Mutating a minibinder against an amidotransferase subunit

The target is subunit B of an aspartyl-tRNA(Asn) or glutamyl-tRNA(Gln) amidotransferase from unclassified Caudoviricetes, possibly just one domain of it.

Target sequence: MEPDGPLTGGLPFHSDETMMFACRSPTKEEISNQLDELIADNQDKAKAVFDKPQLIDWFVGQIMKKHGGKPDPNFVRRLADDKLILEV

Starting binder sequence: SLKPWEREFLRSFPESLRRYKEESESPKLKALIDSIMNSSKAMDELKEAVRRAHEENPNYPDSDIMTMALIRWKKEERKRQ

Here is the predicted structure of the unmutated complex.
Amino acid sequence: MEPDGPLTGGLPFHSDETMMFACRSPTKEEISNQLDELIADNQDKAKAVFDKPQLIDWFVGQIMKKHGGKPDPNFVRRLADDKLILEV
Amino acid sequence: SLKPWEREFLRSFPESLRRYKEESESPKLKALIDSIMNSSKAMDELKEAVRRAHEENPNYPDSDIMTMALIRWKKEERKRQ
């Protein structure tokens, strides 16, 4: 335990209010943005969905793993479906 | 020559597609489905894509088959444009 009142390790992320909110279940908007980023970062896999629709499960799995299984998997699945249909 | 699932699903297809649209939270996807529903050619093309998707993946739920069909239909539509 560090004896100084403020945390001085060059990591300001330990403010008590910020830390308390960082562990919450994600909002629908946060999940949507994370799927957009995941698709953008994995364009080859996203395009392969046209030939292997089972690859949608991979995108859903990444989001669920990121959040420890907390989000509704049906919601995440449907949002991924919609985005991948539109990726054309 | 239609299988029993195909006859039932295709008979109720406009309602099934409408329900699929209403469950989406994406305005862009809803607009895509609306454009399909306003074209009898697009509706016929999507019905065929649904038949093929079910034939290839008969154990998937109906909503997953619709997703697969829409992906295939968009790929084919892009090719024609």

All structures and binding outcomes here are in silico predictions, not measurements.

The first mutant puts Ser26Ile and Lys74Gln into the starting binder, our incumbent, and predicted affinity decreases sharply. Ser26, in a loop, rests against target Asp82, and Lys74, in helix 4, against target Val88. The mutant cannot be placed reliably on the target, so its contacts are unknown.

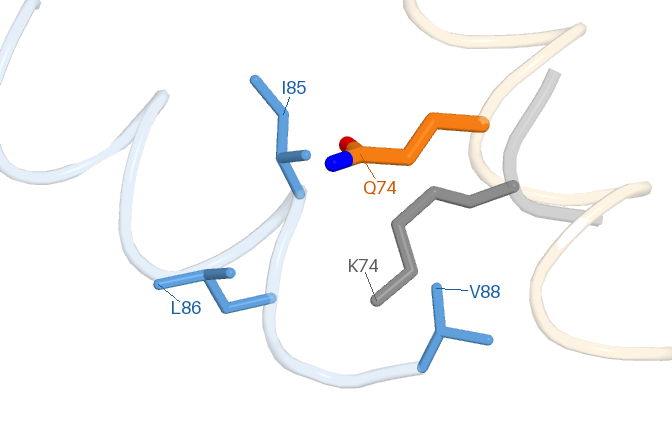
Lys74Gln overlaid on the incumbent's pose near target Ile85, Leu86 and Val88, with the old side chain gray, the new one orange and target residues blue. Throughout, dashed lines are the polar contacts of just the one model drawn; the discussion ignores those that don't recur across predictions.

Leu29Lys with Lys74Glu also brings a large predicted loss. Leu29, in helix 2, packs against target Asp82, Ile85 and Leu86. A charge among these mostly nonpolar neighbors could be costly, but the binding mode is uncertain and the charge reversal at 74 may contribute.

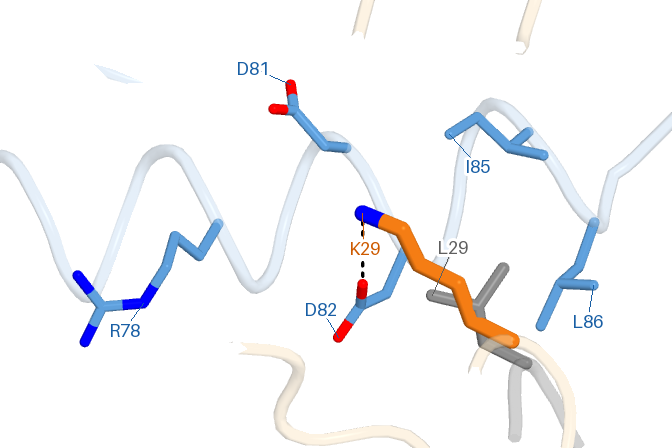
Leu29Lys near target Asp82, Ile85 and Leu86.

Phe9Leu in helix 1, paired with Ala42Ser in helix 3, scores far below the incumbent and yields no dependable complex. Neither original residue touches the target consistently, so contacts offer no explanation; the binder's own fold may be disturbed.

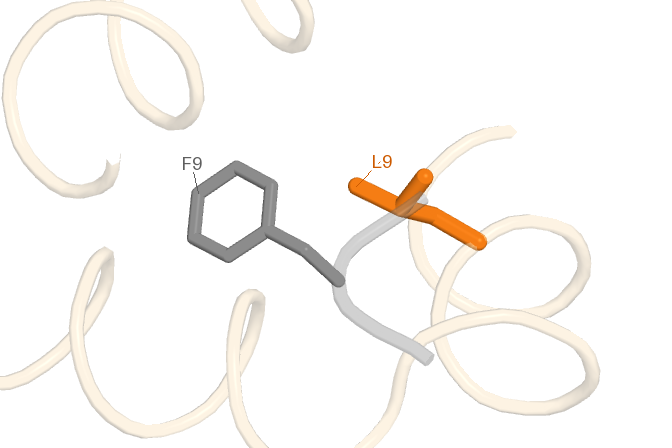
Phe9Leu overlaid on the incumbent's pose, with no target residue close enough to draw.

Tyr20Phe, in helix 1, leaves predicted affinity about unchanged, and the incumbent stays. Phenylalanine keeps tyrosine's packing and backbone hydrogen bond with target Arg78, and also reaches target Ile85. The hydroxyl appears dispensable.

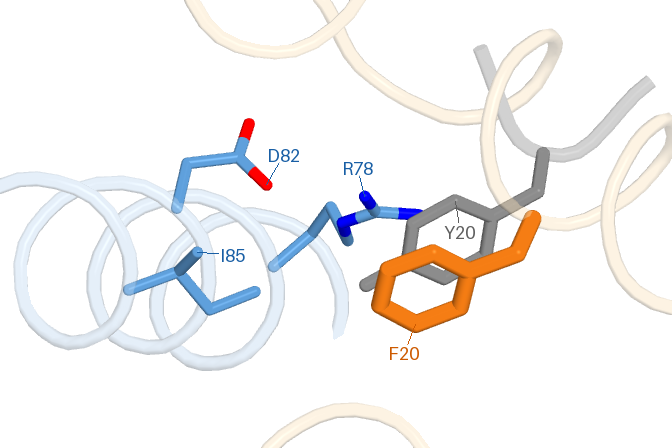
Tyr20Phe near target Arg78, Asp82 and Ile85.

Ser24Val with Leu70Lys underperforms badly in silico, and its placement is unresolved. Valine cannot supply the side-chain hydrogen bond from loop residue Ser24 to target Asp82, while lysine puts a charge where helix 4 meets target Ile85. Either could be responsible.

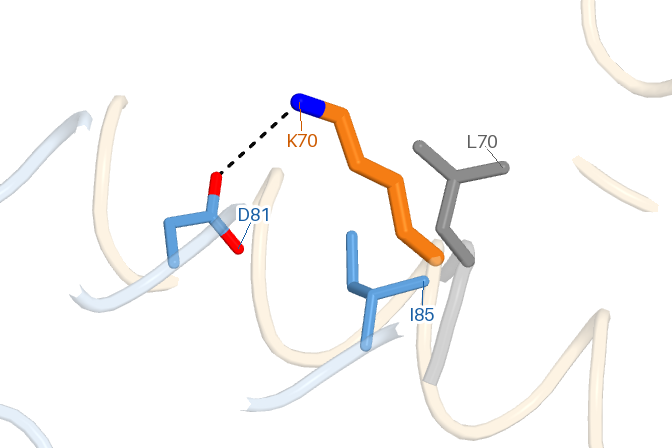
Leu70Lys near target Asp81 and Ile85.

With Ser24Asn and Met68Pro, predicted affinity again decreases steeply. Ser24 bonds to target Asp82 and Met68 lies against target Pro53, but the mutant's contacts cannot be assigned. Proline lacks a backbone NH and may disrupt helix 4, so this says little about asparagine.

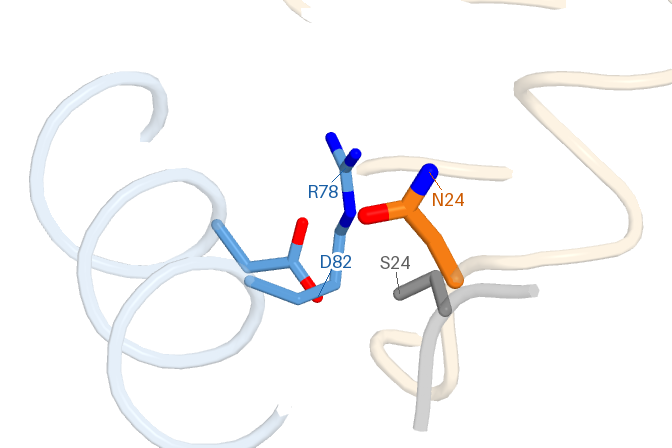
Ser24Asn near target Arg78 and Asp82.

Combining Tyr20Leu and Ser24Thr produces a large predicted loss, with no trustworthy binding mode. Leucine removes the ring lying against target Arg78, and threonine adds a branch to the serine that bonds to target Asp82. Their effects cannot be separated.

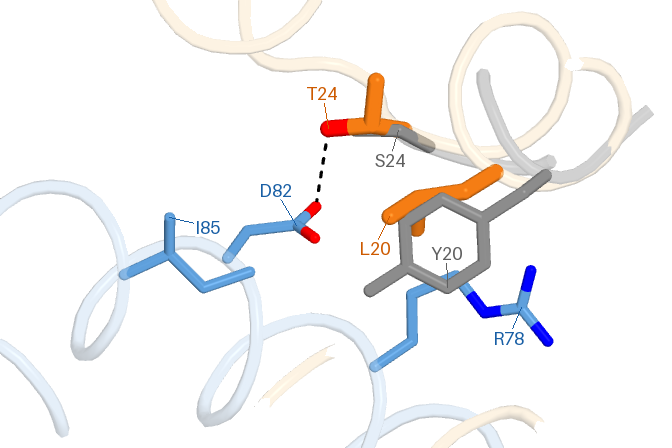
Tyr20Leu and Ser24Thr near target Arg78, Asp82 and Ile85.

Tyr20Trp with Ser24Pro scores far below the incumbent, and the model cannot settle on a complex. Tryptophan brings a bulkier ring to the position facing target Arg78; proline restricts the loop and has no hydroxyl for target Asp82. Both are plausible costs.

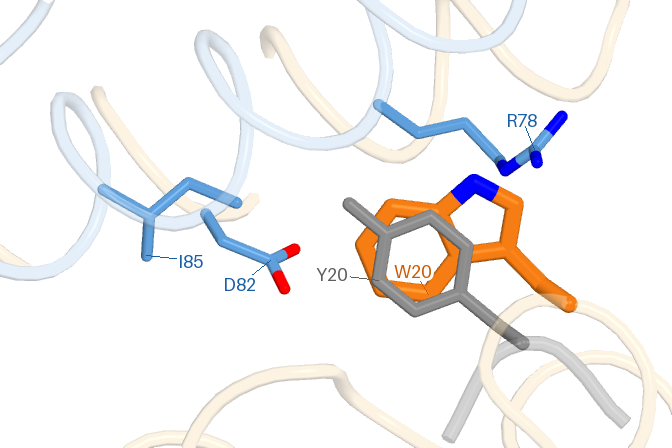
Tyr20Trp near target Arg78, Asp82 and Ile85.

Glu25Lys, in the same loop, decreases predicted affinity. Glutamate's salt bridge to target Lys28 gives way to a backbone hydrogen bond with target Asp82. Binder Tyr20 also leaves target Arg78, and binder Leu29 leaves target Leu86. A positive charge may be unwelcome near the target's lysine.

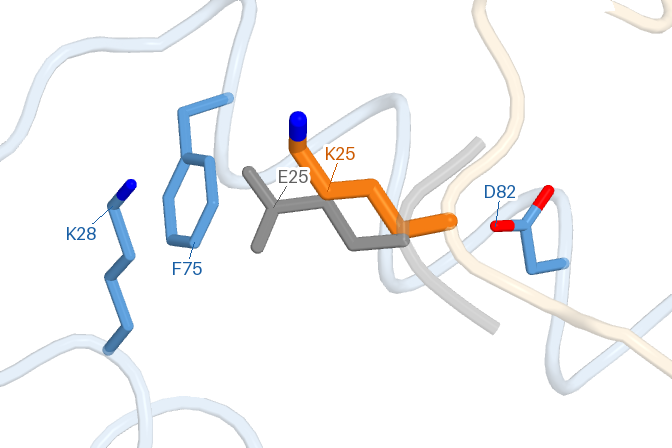
Glu25Lys near target Lys28, Phe75 and Asp82.

Ser24His with Leu70Phe underperforms in silico. Histidine lies against target Arg78 and Asp82 without serine's hydrogen bond, and phenylalanine trades packing on target Ile85 for a glancing contact with Leu86. Binder Tyr20 loses target Arg78 too. The larger side chains may displace their neighbors.

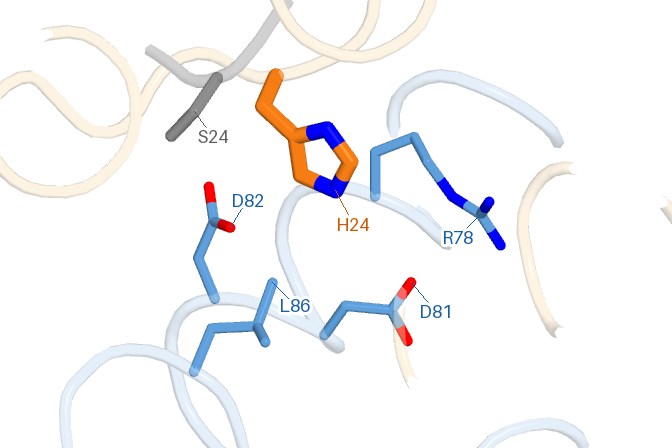
Ser24His near target Arg78, Asp81 and Asp82.

Asn57His with Met68Val gives a large predicted gain and becomes the incumbent. Loop residue Asn57 has no stable target contact, whereas histidine packs against target Pro53. Valine keeps methionine's contact with that proline, and binder Arg72 gains a hydrogen bond to the backbone of target Phe50. A ring and a compact nonpolar group may enclose the proline better, though neither mutation is tested alone.

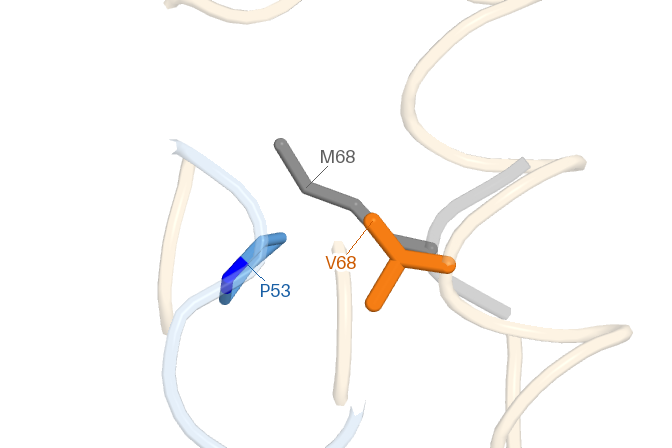
Met68Val beside target Pro53.

Tyr20Lys with Glu25His scores far below this incumbent. Lysine exchanges tyrosine's contacts with target Arg78 for a salt bridge to Asp81. Histidine gives up the bridge to target Lys28, packs against target Phe75 and Arg78, and bonds through its backbone to Asp82. Binder His57 loses target Pro53. The new contacts apparently fail to repay those lost.

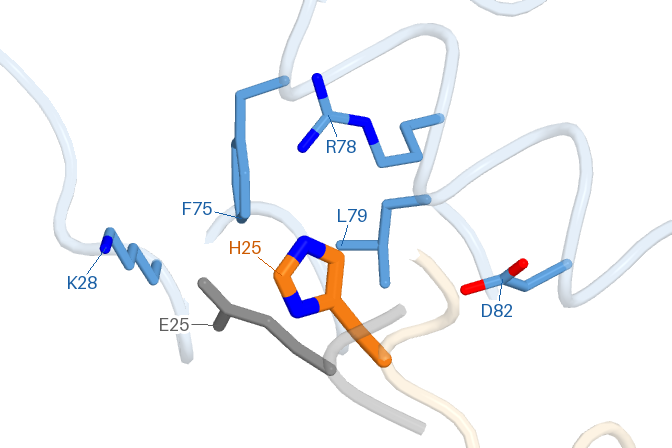
Glu25His near target Lys28, Phe75, Arg78 and Asp82.

Predicted affinity increases with Asp64Ser and Ile71Met, both in helix 4, and the pair is carried forward. Asp64 forms a salt bridge with target Arg77 but sits close to the like charge of target Asp81; serine hydrogen bonds to Arg77 without that repulsion. Methionine retains isoleucine's packing against target Phe50, Leu84 and Ile85 and extends to Val49 and Val88. Charge relief, fuller packing or both could account for the gain.

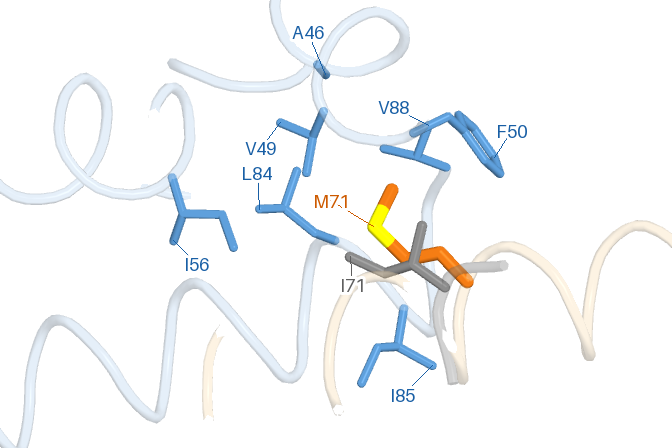
Ile71Met among target Val49, Phe50, Leu84, Ile85 and Val88.

Tyr60Ser, in a loop, outperforms the incumbent in silico and replaces it. Tyrosine packs against target Pro53 and Gln54 and hydrogen bonds to the latter, while serine only grazes Pro53. Contacts do not explain this gain, although the mutation acts alone.

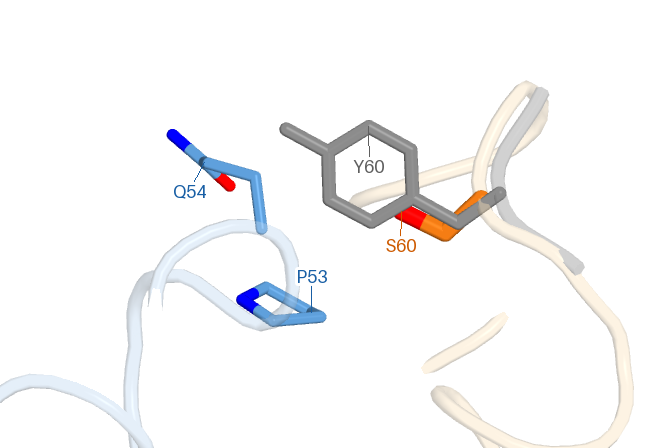
Tyr60Ser near target Pro53 and Gln54.

Ser24Thr with the reversion Ser64Asp brings a predicted loss. Threonine preserves the hydrogen bond to target Asp82, though binder Tyr20 loses its backbone bond to target Arg78. Aspartate restores the salt bridge to target Arg77 and touches Ile56, but now approaches target Asp57. Repulsion is again plausible, yet threonine may share the cost.

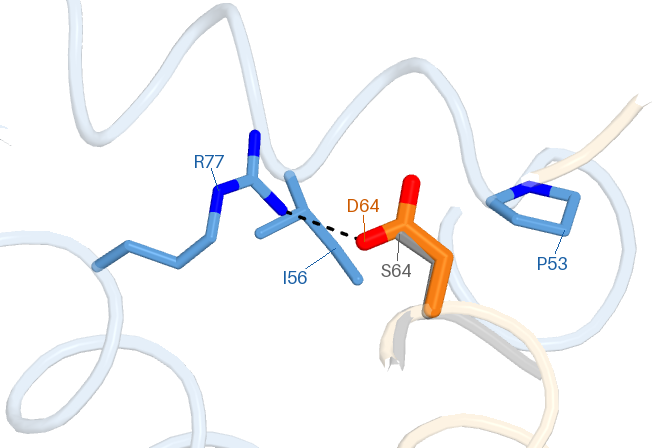
Ser64Asp near target Pro53, Ile56 and Arg77.

Glu25Asp with Arg72Phe underperforms by a wide margin in silico. In this incumbent, Glu25 packs against target Phe75 and Leu79 and bonds through its backbone to Asp82; the shorter aspartate only brushes Phe75 and Asp82. In helix 4, phenylalanine keeps arginine's packing against target Phe50 but forfeits the hydrogen bond to its backbone and the salt bridge to target Asp51. Binder His57 and Val68 lose contacts nearby, so both regions may suffer.

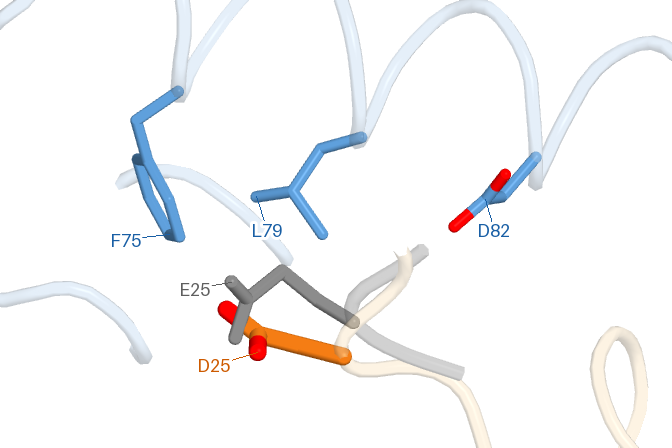
Glu25Asp near target Phe75, Leu79 and Asp82.

Glu25Tyr with Arg78Tyr scores about level with the incumbent, which stays. Tyr25 trades glutamate's contacts for packing against target Arg78, which binder Tyr20 releases and binder Glu22 and Ser24 now engage. The binder's own Arg78, in helix 4, bonds to the backbone of target Val88, whereas tyrosine there finds no lasting partner. Gains and losses may cancel.

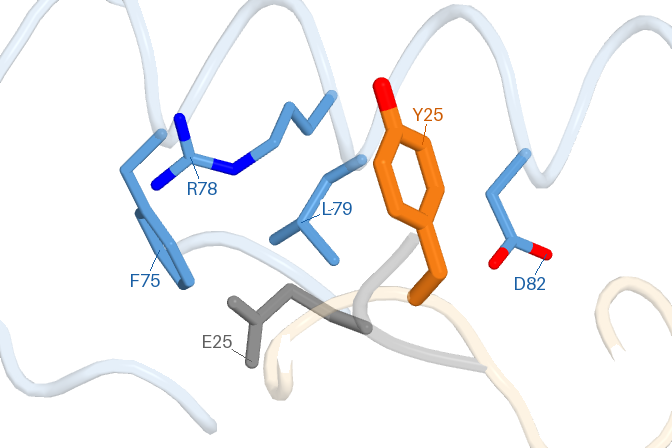
Glu25Tyr near target Phe75, Arg78, Leu79 and Asp82.

Glu25Met makes no appreciable difference to predicted affinity and is not kept. Methionine retains the contact with target Phe75 and the backbone bond to Asp82, exchanging Leu79 for target Arg78. Binder Tyr20 again releases that arginine, suggesting that this shift alone does not explain the earlier loss with lysine.

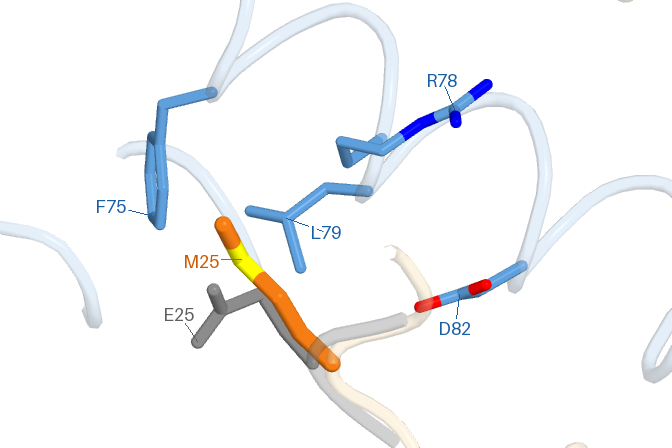
Glu25Met near target Phe75, Arg78, Leu79 and Asp82.

The best design carries Asn57His, Tyr60Ser, Asp64Ser, Met68Val and Ile71Met. Its predicted affinity is far above that of the starting binder, and its interface is modelled with confidence.

Final binder sequence: SLKPWEREFLRSFPESLRRYKEESESPKLKALIDSIMNSSKAMDELKEAVRRAHEEHPNSPDSSIMTVALMRWKKEERKRQ

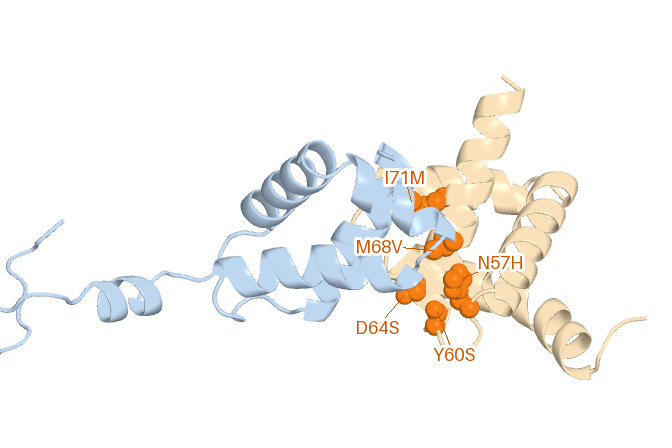
The final complex, with the target pale blue, the binder pale orange and the mutated side chains as orange spheres.

The predictions favor a binder that covers the target's nonpolar surface: compact Val68 against target Val49, Phe50 and Pro53, flexible Met71 reaching from target Phe50 to Val88, and Leu29 and Leu70 against target Ile85. Around this core, the favored design has His57 on target Pro53, Arg72 pairing with target Asp51 and the Phe50 backbone, and small, neutral hydroxyl groups, with Ser24 bonding to target Asp82, Ser64 to Arg77 and Thr67 to Asp81. Binder position 60 prefers serine to tyrosine, position 20 accepts tyrosine or phenylalanine, and position 25 tolerates methionine in place of glutamate.

The predictions disfavor lysine at binder position 25. Less certainly, because these changes come in pairs, they argue against an acid at 64, lysine at 29 or 70, proline in helix 4, and replacing Ser24, Arg72 or Lys74.